Q: The target is the DUF3343 domain-containing protein from Eubacteriales, and the binder is an antibody Fv whose residues are numbered sequentially along each chain.
Target sequence: MKNPSLMIFRSVTYAQRAGRALEKQGITTYMLRSQAILGGGSCSYALKVEPKQLERSLEILRQCQISVNGVYVLDRWGHYQKAQ
Starting design: VH: QVQLVQSGAEVKKPGASVKVSCKASGYTITKSITSWVRQAPGQGIEWMGWIDPSRRIINYAQKVQGRVTMTTDRSTSTAYMDLRSLRSDDTAVYYCARFGIVKKTRFLYYTTIDVWGQGTTVTVSS VL: DVVMTQSPLSLPVTLGQPASISCRSSQSVVDSYGNTWLNWFQQRPGQSPRRLIYKVSNRASGVPDRFSGSGSGTDFTLKISRVEAEDVGFYYCMQDAQLPYTFGGGTKVEIK

Modelled complex:
């Protein structure tokens, strides 16, 4: 997956629910611990998603009432920035 | 409303240092990347480097690397450029400039330099 | 480093007539995401530069529609459809696709 966007979840359970909901709609995701990409001391779980699928993914998760704790996108220099 | 206001003109001797300030208003200095450029009298524009305070990333142009330090002070919303070991060919107008941001749908994206300070003339003469 | 070459260096124009400024980059200015980071700035006499065009053809807010940018690959053009008196000054192309960021040498637009 080239230049993935990240959706951050408060627990692995939330991330797993989100991943299953998105895969059911044909959106490929990969789960990882957010520390592996964003650094810092916080232990959160992230789903990688294609940038062009990010808005659709957020809409699906909202409809499924699955809370997203943060959204990160790559900027033009390849660094993650918090999008909201 | 977005504005960058720089410190006043400086006259220096070769071997001295200069520190130019750049105060941001209408936005938070740590939410954008600040570039520094210079323009020698009657000449084009030369990029010197940029600083991203939020990610603690700094890039200096090779020509000035080793002689320049770029910093920010969040409490005063001010960026600084410190150029050391001044030479006569450092005589120029120095500009700070920020990278612009546009909102597309619900996400923010950097564009390119959009807002420039008024410039600070630095004259280096013996 | 990416060398930005502008032509002409001096462009005397008649009020109300079109003007065209060329910029050529020595290397691609397309980033790994497919964006072309070629920009145009105007510097009126005694003023700091201001942004006219970013990413080849996007006009900045407050810039009159008589200014347009075009181009692809390594060849880019800034056009002024009808030159006005306030258009006098220097025009610079700039790439910020790769470090170090570089500017063209400038084009002086003046009324003849």
């Amino acid at each position: 997956m080239k230049n993935p966007s990240l959706m951050i979840f408060r627990s692995v359970t939330y991330a797993q629910r989100a991943g299953r909901a998105l895969e059911k709609q044909g959106i490929t995701t990969y789960m990882l611990r957010s520390q592996a990409i964003l650094g810092g001391g916080s232990c959160s779980y992230a789903l990688k998603v294609e940038p062009k699928q990010l808005e659709r993914s957020l809409e699906i998760l909202r409809q499924c009432q699955i809370s997203v704790n943060g959204v990160y996108v790559l900027d033009r220099w390849g660094h993650y920035q918090k999008a909201q | 409303q977005v504005q960058l206001v720089q410190s006043g003109a400086e006259v220096k001797k070769p071997g001295a240092s200069v520190k130019v300030s750049c105060k941001a208003s209408g936005y938070t200095i740590t939410k954008s990347i600040t570039s520094w450029v210079r323009q020698a009298p009657g000449q084009g524009i030369e990029w010197m480097g940029w600083i991203d305070p939020s990610r603690r990333i700094i890039n200096y142009a090779q020509k000035v690397q080793g002689r320049v330090t770029m910093t920010t002070d969040r409490s005063t919303s001010t960026a600084y450029m410190d150029l050391r070991s001044l030479r006569s060919d450092d005589t120029a107008v120095y500009y700070c400039a920020r990278f612009g941001i546009v909102k597309k749908t619900r996400f923010l994206y950097y564009t390119t330099i959009d807002v420039w300070g008024q410039g600070t003339t630095v004259t280096v003469s013996s | 480093d990416v060398v930005m070459t502008q032509s002409p260096l001096s462009l005397p124009v008649t009020l109300g007539q079109p003007a065209s400024i060329s910029c050529r980059s020595s290397q691609s200015v397309v980033d790994s995401y497919g964006n072309t980071w070629l920009n145009w700035f105007q510097q009126r006499p005694g003023q700091s530069p201001r942004r006219l065009i970013y990413k080849v053809s996007n006009r900045a807010s407050g810039v009159p529609d008589r200014f347009s940018g075009s181009g692809s690959g390594t060849d880019f053009t800034l056009k002024i459809s009808r030159v006005e008196a306030e258009d006098v000054g220097f025009y610079y192309c700039m790439q910020d696709a790769q470090l170090p960021y570089t500017f063209g040498g400038g084009t002086k637009v003046e009324i003849k």
Both the structures and the effects on binding here are computed estimates, not laboratory measurements. The first variant carries two mutations, heavy-chain phenylalanine 107 to tyrosine in CDR-H3 and light-chain tyrosine 101 to phenylalanine in CDR-L3. How does it compare with the starting design?

A: It is predicted to bind more tightly, and it becomes the working design. Heavy-chain Phe107 lies against the target's Leu54, Glu55 and Ala83; Tyr107 rests on Gln81 and Ala83 instead. Light-chain Tyr101 hydrogen-bonds to the target's Trp77, whereas Phe101 stacks its nonpolar ring against it. An aromatic, greasy side chain plausibly suits a tryptophan, but the two mutations arrive together and share the credit.

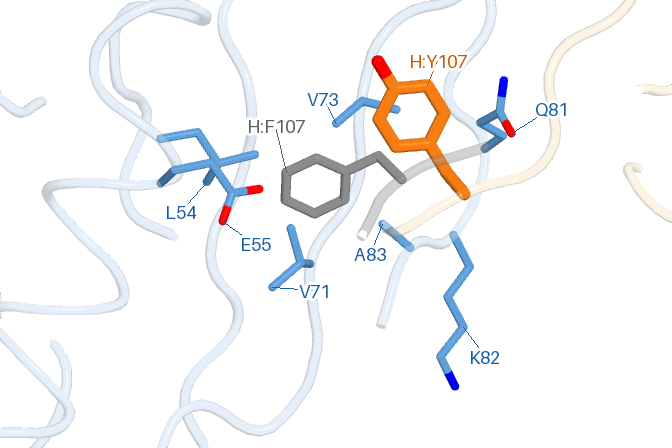
Heavy-chain phenylalanine 107 to tyrosine near target Leu54, Glu55, Gln81 and Ala83, with the old side chain gray, the new one orange and the target blue. Dashes in these pictures mark polar contacts in a single prediction; a bond that most other predictions lack is treated as absent in the text.

Q: What about heavy-chain arginine 106 to isoleucine, in CDR-H3, together with light-chain tyrosine 33 to tryptophan, in CDR-L1?

A: This variant scores about level with the working design, which stays as it is. Arg106 forms a salt bridge with the target's Glu55 and also contacts Leu58, Ala83 and Gln84. Ile106 gives up that charge pairing and nestles against Leu54, Glu55 and Leu58. On the light chain, Tyr33 hydrogen-bonds to the backbone of the target's Leu74; Trp33 loses that bond but spreads over Pro51, Leu74, Asp75 and Arg76. Gains in nonpolar contact may offset the lost polar ones.

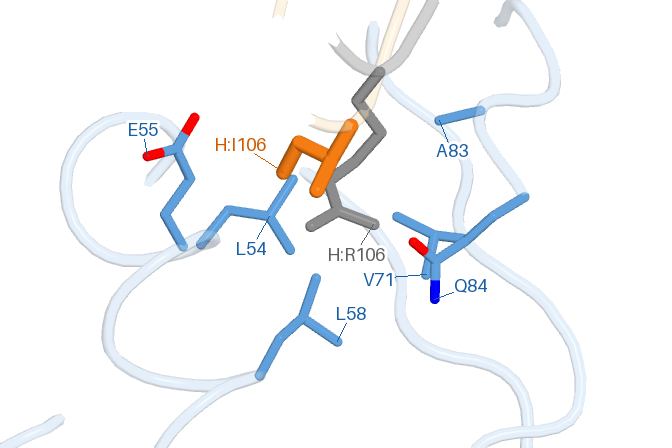
Heavy-chain arginine 106 to isoleucine beside target Leu54, Glu55, Leu58 and Gln84.

Q: The next mutation stands alone: heavy-chain threonine 111 to phenylalanine, in CDR-H3.

A: With it, the design is expected to be a stronger binder, so Phe111 is carried forward. The residue's own recorded contact does not change: its backbone hydrogen-bonds to the target's Arg76 before and after. The differences lie nearby, where heavy-chain Tyr107 now reaches Leu54, and heavy-chain Leu108 gains contact with Val73 and Asp75. Some contacts made by heavy-chain Arg55 and Arg106 disappear. The larger aromatic side chain may help settle the loop, though the contacts only hint at this.

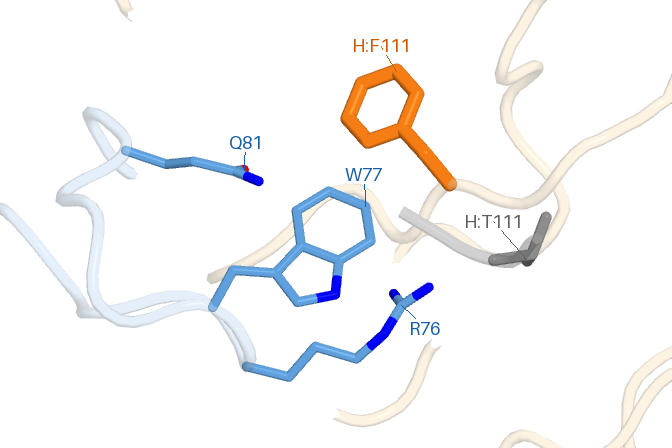
Heavy-chain threonine 111 to phenylalanine near target Arg76, Trp77 and Gln81.

Q: Now two light-chain mutations: tryptophan 37 to glutamate in CDR-L1 and glutamine 98 to isoleucine in CDR-L3.

A: The variant scores far below the working design and is dropped. That is instructive, because Glu37 gains a salt bridge with the target's Arg76 while still lying against it, as Trp37 does. Gln98 only grazes the target's Trp77, and Ile98 has no lasting contact at all. Neighbouring light-chain Leu99 also loses its hold on Trp77. Perhaps the broad aromatic surface of Trp37 is worth more than the new charge pair, but the mutations are not separated.

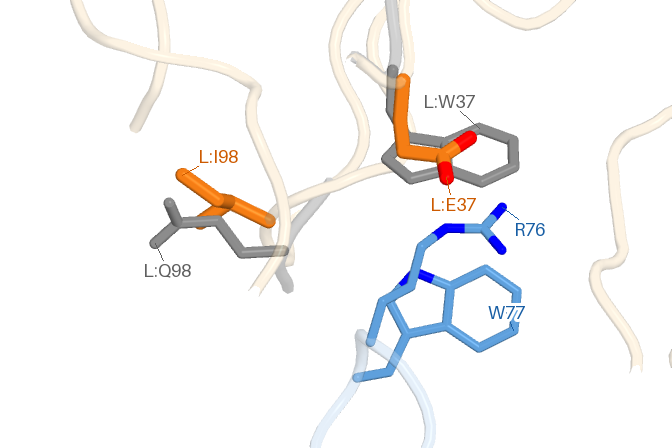
Light-chain tryptophan 37 to glutamate and glutamine 98 to isoleucine, near target Arg76 and Trp77.

Q: Back in CDR-H3, what do heavy-chain tyrosine 107 to glutamine and leucine 108 to alanine do together?

A: They are predicted to make binding weaker, and the working design keeps Tyr107 and Leu108. Tyr107 covers the target's Leu54, Leu58, Val73 and Ala83, a largely nonpolar patch; Gln107 touches only Leu54 and Glu55. Leu108 contacts Val73, Asp75 and Gln81, while Ala108 just grazes Gln81. The likely cause is lost nonpolar surface, since one replacement is more polar and the other much smaller. How the loss divides between them is unknown.

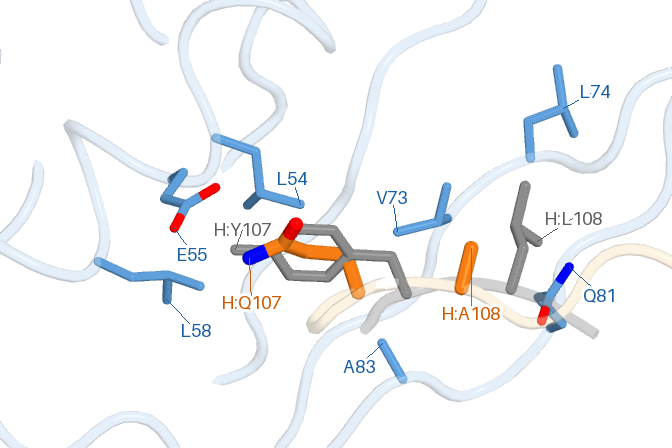
Heavy-chain tyrosine 107 to glutamine and leucine 108 to alanine, near target Leu54, Leu58, Val73 and Gln81.

Q: And light-chain aspartate 96 to leucine with alanine 97 to asparagine, both in CDR-L3?

A: This pair is expected to be a far weaker binder and is not kept. In the working design, Asp96 forms a salt bridge with the target's Arg76, and its backbone hydrogen-bonds to Arg76 and Trp77. Ala97 makes only slight contact with the same two residues. The variant's placement on the target is too uncertain for its contacts to be read. Leucine cannot pair with arginine's positive charge, which may well matter here, but the effect belongs to the pair.

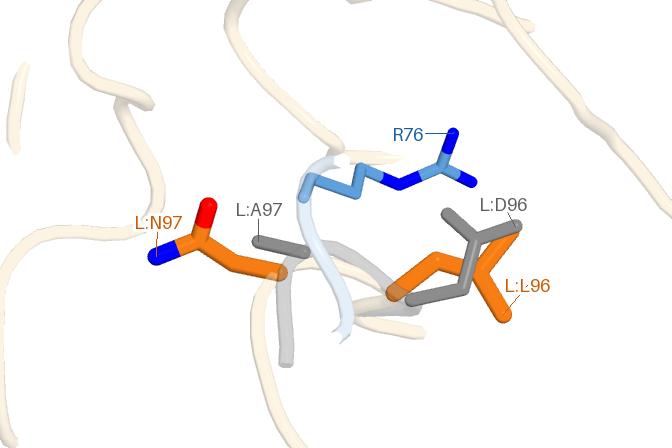
Light-chain aspartate 96 to leucine and alanine 97 to asparagine, with the variant laid onto the earlier design's pose near target Arg76.

Q: Next come heavy-chain tryptophan 50 to isoleucine, in CDR-H2, and tyrosine 109 to lysine, in CDR-H3.

A: The variant scores above the working design and replaces it. The contacts don't explain why. Trp50 lies against the target's Trp77 and His79, and the smaller Ile50 keeps only Trp77. At 109, the backbone hydrogen bond to the target's Gln81 is the same with either side chain. Light-chain Tyr33 even loses its contact with Val73. What can be said is that this site accepts a smaller nonpolar residue at 50 and a charged one at 109, at least in combination.

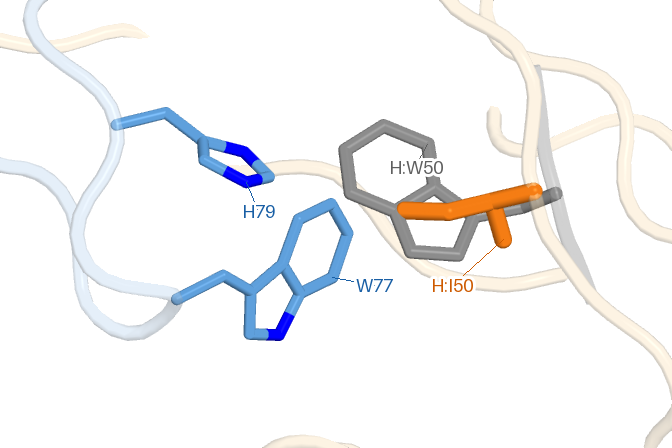
Heavy-chain tryptophan 50 to isoleucine near target Trp77 and His79.

Q: What happens when heavy-chain phenylalanine 99 becomes leucine and leucine 108 becomes phenylalanine, both in CDR-H3?

A: Predicted binding is much weaker, and both mutations are left out. Leu99 still contacts the target's Trp77, just as Phe99 does. The clearer change is at 108, where leucine reaches Val73, Asp75 and Gln81 but phenylalanine holds only Val73. The bulkier ring perhaps fits poorly there, although this variant alone cannot assign the blame.

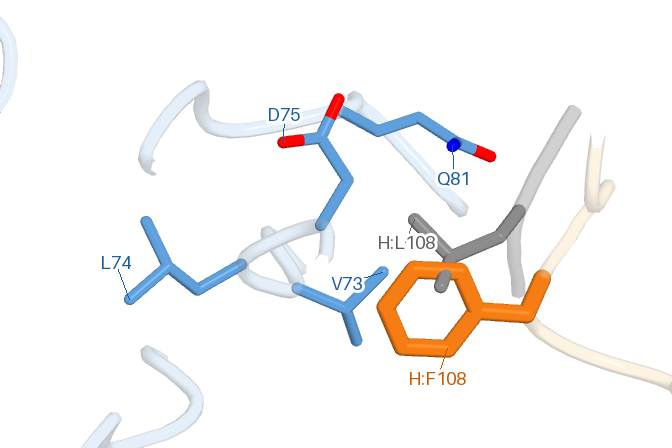
Heavy-chain leucine 108 to phenylalanine near target Val73, Leu74, Asp75 and Gln81.

Q: Heavy-chain isoleucine 57 to lysine, in CDR-H2, is paired with phenylalanine 99 to glutamate, in CDR-H3. How do they fare?

A: They score below the working design, which is unchanged. Both new side chains stay in touch with the old partners: Lys57 with the target's His79, Glu99 with its Trp77. Heavy-chain Arg55, however, loses its hydrogen bond to the backbone of Tyr80. One plausible reason for the drop is that charged groups now sit where nonpolar ones met the target's rings, but either mutation could be responsible.

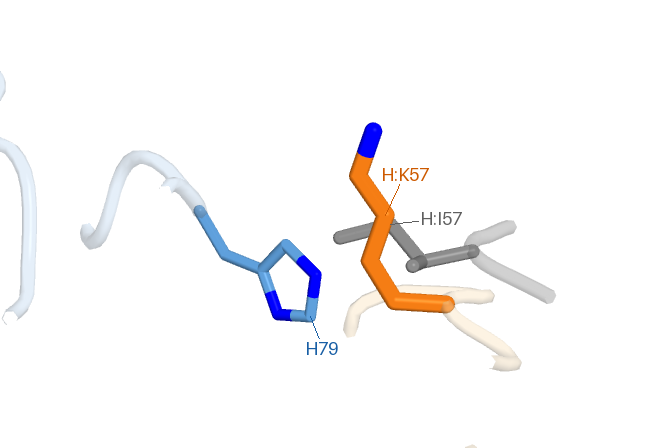
Heavy-chain isoleucine 57 to lysine beside target His79.

Q: Take a single mutation again, heavy-chain tyrosine 110 to aspartate in CDR-H3.

A: It is expected to be a weaker binder, so Tyr110 remains. On charge alone, an aspartate near the target's Arg76 might look attractive, yet both side chains have only marginal contact with that arginine. The one recorded loss is elsewhere, between heavy-chain Tyr107 and the target's Val73. That is thin evidence, and the cause stays open.

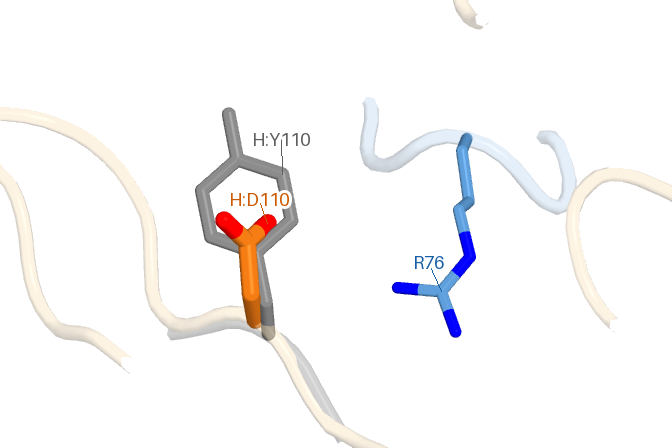
Heavy-chain tyrosine 110 to aspartate near target Arg76.

Q: How about heavy-chain isoleucine 57 to proline, in CDR-H2, with light-chain tyrosine 33 to phenylalanine, in CDR-L1?

A: The variant is predicted to bind far more weakly, and the working design stands. Pro57 still touches the target's His79. Phe33 lacks tyrosine's hydroxyl, so the hydrogen bond to the backbone of the target's Leu74 goes, leaving a faint contact. Light-chain Asp31 also lets go of Arg76. Losing the Leu74 bond did no net harm when tryptophan was at 33, so it may not account for a drop this large.

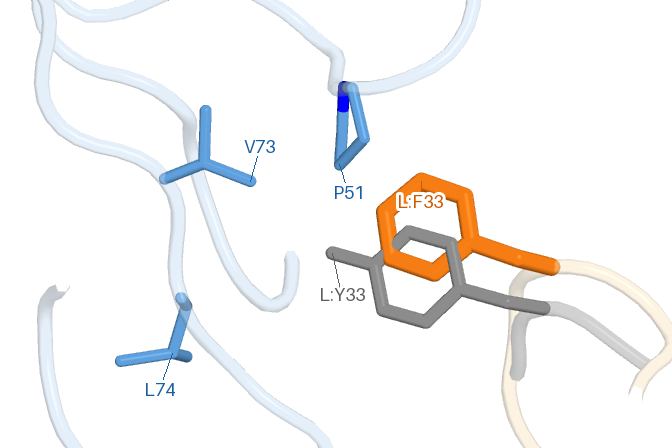
Light-chain tyrosine 33 to phenylalanine near target Pro51, Val73 and Leu74.

Q: Consider heavy-chain arginine 55 to asparagine, in CDR-H2.

A: This variant scores below the working design, and Arg55 is retained. Arginine does three things here: it forms a salt bridge with the target's Asp75, hydrogen-bonds to the backbone of Tyr80 and lies along Gln81. Asn55 manages only a light contact with Tyr80. Being shorter and uncharged, asparagine cannot replace the salt bridge, which probably explains much of the loss.

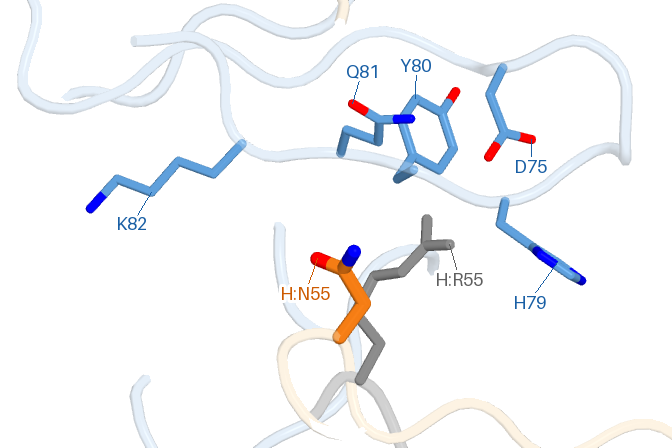
Heavy-chain arginine 55 to asparagine near target Asp75, His79, Tyr80 and Gln81.

Q: Does heavy-chain leucine 108 to tyrosine, combined with tyrosine 110 to aspartate, change the picture in CDR-H3?

A: It is expected to be a far weaker binder, and neither mutation is adopted. Tyr108 keeps the target's Val73 but loses Asp75 and Gln81, the same pattern seen with phenylalanine. Asp110 no longer has a steady partner. Aspartate at 110 alone gave a smaller predicted drop, so tyrosine at 108 probably adds to the damage, perhaps because of its size.

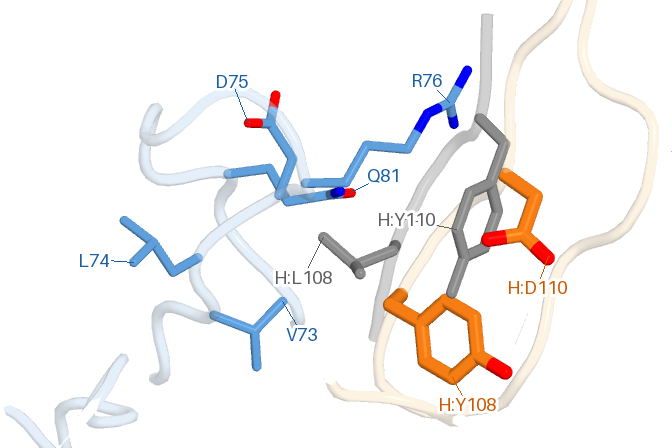
Heavy-chain leucine 108 to tyrosine and tyrosine 110 to aspartate, near target Val73, Asp75, Arg76 and Gln81.

Q: Then heavy-chain isoleucine 57 to leucine, in CDR-H2, with phenylalanine 99 to leucine, in CDR-H3?

A: No real change is predicted, so the working design stays. Leu57 keeps the contact with the target's His79, and Leu99 keeps the one with Trp77. These swaps preserve nonpolar character, which may be why they are tolerated. The result also makes leucine at 99 a less likely culprit in the earlier variant that paired it with phenylalanine at 108.

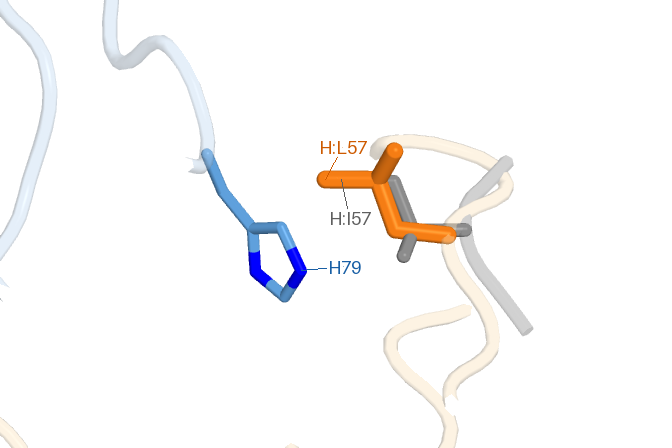
Heavy-chain isoleucine 57 to leucine beside target His79.

Q: What if heavy-chain arginine 55 becomes glycine instead?

A: Predicted binding is weaker again, and Arg55 stays. Glycine has no side chain to reach the target, so the salt bridge with Asp75, the hydrogen bond to the backbone of Tyr80 and the contact with Gln81 all vanish. As with asparagine, the missing charge and length are the likeliest reason.

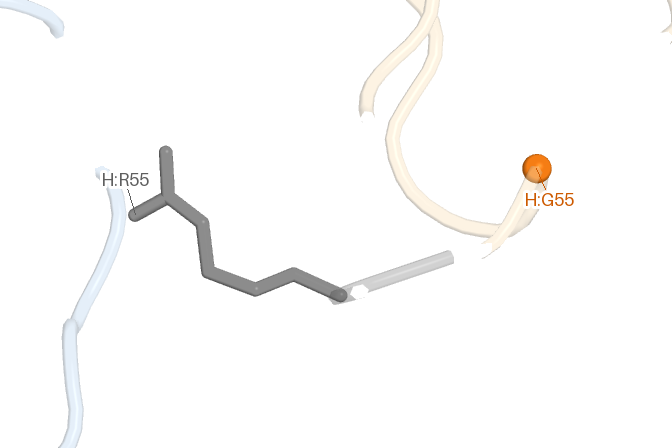
Heavy-chain arginine 55 to glycine, with the old binder laid onto the new pose and no target residue close enough to show.

Q: Light-chain phenylalanine 101 back to tyrosine, in CDR-L3, restores the starting residue. What does that do now?

A: On its own, it scores far below the working design, so Phe101 is kept. Phenylalanine rests against the target's Trp77; in this setting, tyrosine finds no steady contact, not even the hydrogen bond it makes in the starting design. Heavy-chain Phe111 picks up contacts with Asp75 and Trp77, without making up the difference. The added polar hydroxyl may be unwelcome beside the tryptophan.

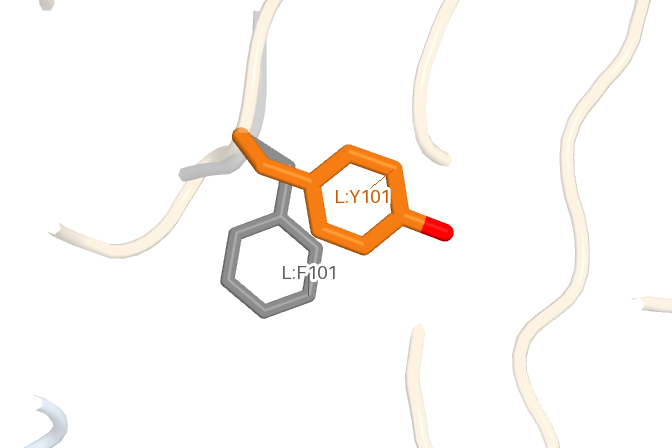
Light-chain phenylalanine 101 to tyrosine, with the old binder laid onto the new pose and no target residue close enough to show.

Q: And light-chain alanine 97 to isoleucine, also in CDR-L3?

A: It comes out about even with the working design and is not adopted. Ala97 only skims the target's Arg76 and Trp77, while Ile97 settles against Arg76. Meanwhile, light-chain Asp31 loses Arg76, and Tyr33 loses its hydrogen bond to the backbone of Leu74. The gain and losses may roughly cancel.

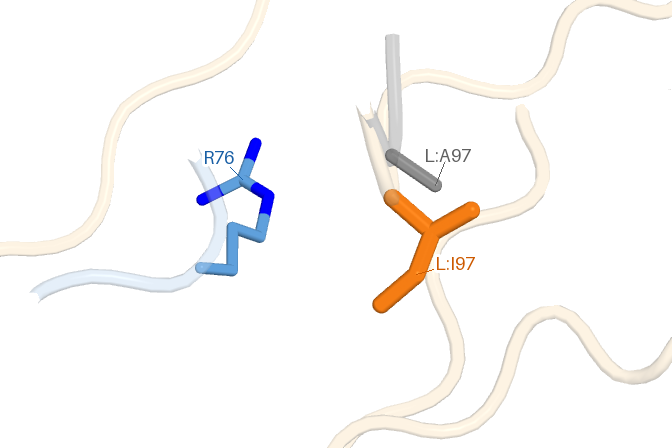
Light-chain alanine 97 to isoleucine near target Arg76.

Q: Which design is the overall best, and what separates it from the start?

A: It is the variant that introduced Ile50 and Lys109, built on the earlier gains. Its heavy chain carries Ile50, Tyr107, Lys109 and Phe111, and its light chain carries Phe101. It is predicted to bind far more tightly than the starting design.
Best design: VH: QVQLVQSGAEVKKPGASVKVSCKASGYTITKSITSWVRQAPGQGIEWMGIIDPSRRIINYAQKVQGRVTMTTDRSTSTAYMDLRSLRSDDTAVYYCARFGIVKKTRYLKYFTIDVWGQGTTVTVSS VL: DVVMTQSPLSLPVTLGQPASISCRSSQSVVDSYGNTWLNWFQQRPGQSPRRLIYKVSNRASGVPDRFSGSGSGTDFTLKISRVEAEDVGFYYCMQDAQLPFTFGGGTKVEIK

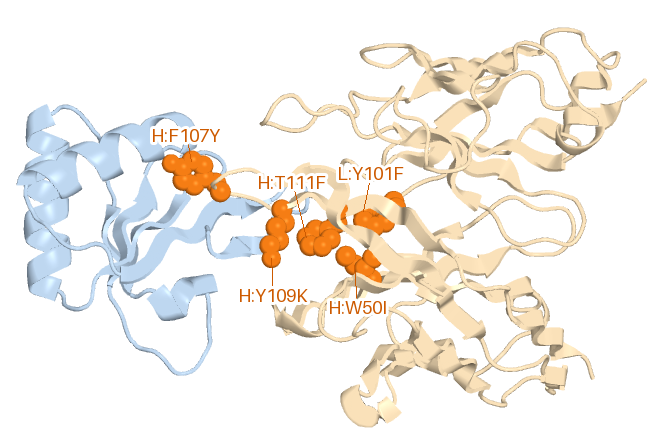
The whole final complex, with the target pale blue, the binder pale orange and the side chains that differ from the start as orange spheres.

Q: What, then, does this target want from a binder?

A: The predictions favor a nonpolar center flanked by well-placed charges. Around the target's Trp77, they favor phenylalanine at light-chain 101, the clearest single-residue result there. Heavy-chain 99 appears to accept phenylalanine or leucine, and glutamate looks risky, though it was tried only alongside lysine at 57. At 57, facing His79, isoleucine or leucine seems suitable; lysine and proline appeared only in weaker pairs.

In CDR-H3, leucine at 108 looks best matched to Val73, Asp75 and Gln81. Alanine, phenylalanine and tyrosine all lost contacts there, always with a second mutation present. Tyrosine at 107 suits the patch around Leu54, Leu58, Val73 and Ala83, phenylalanine at 111 helps on its own, and aspartate at 110 is best avoided.

For charge, the predictions favor arginine at heavy-chain 55, reaching Asp75; both shorter, uncharged replacements weakened predicted binding. Aspartate at light-chain 96 is worth keeping opposite Arg76, with the caution that its loss was tested only alongside a change at 97. Tryptophan at light-chain 37 also merits keeping, since a new salt bridge to Arg76 came with a much weaker prediction. A charge pair helps only if what it replaces mattered less.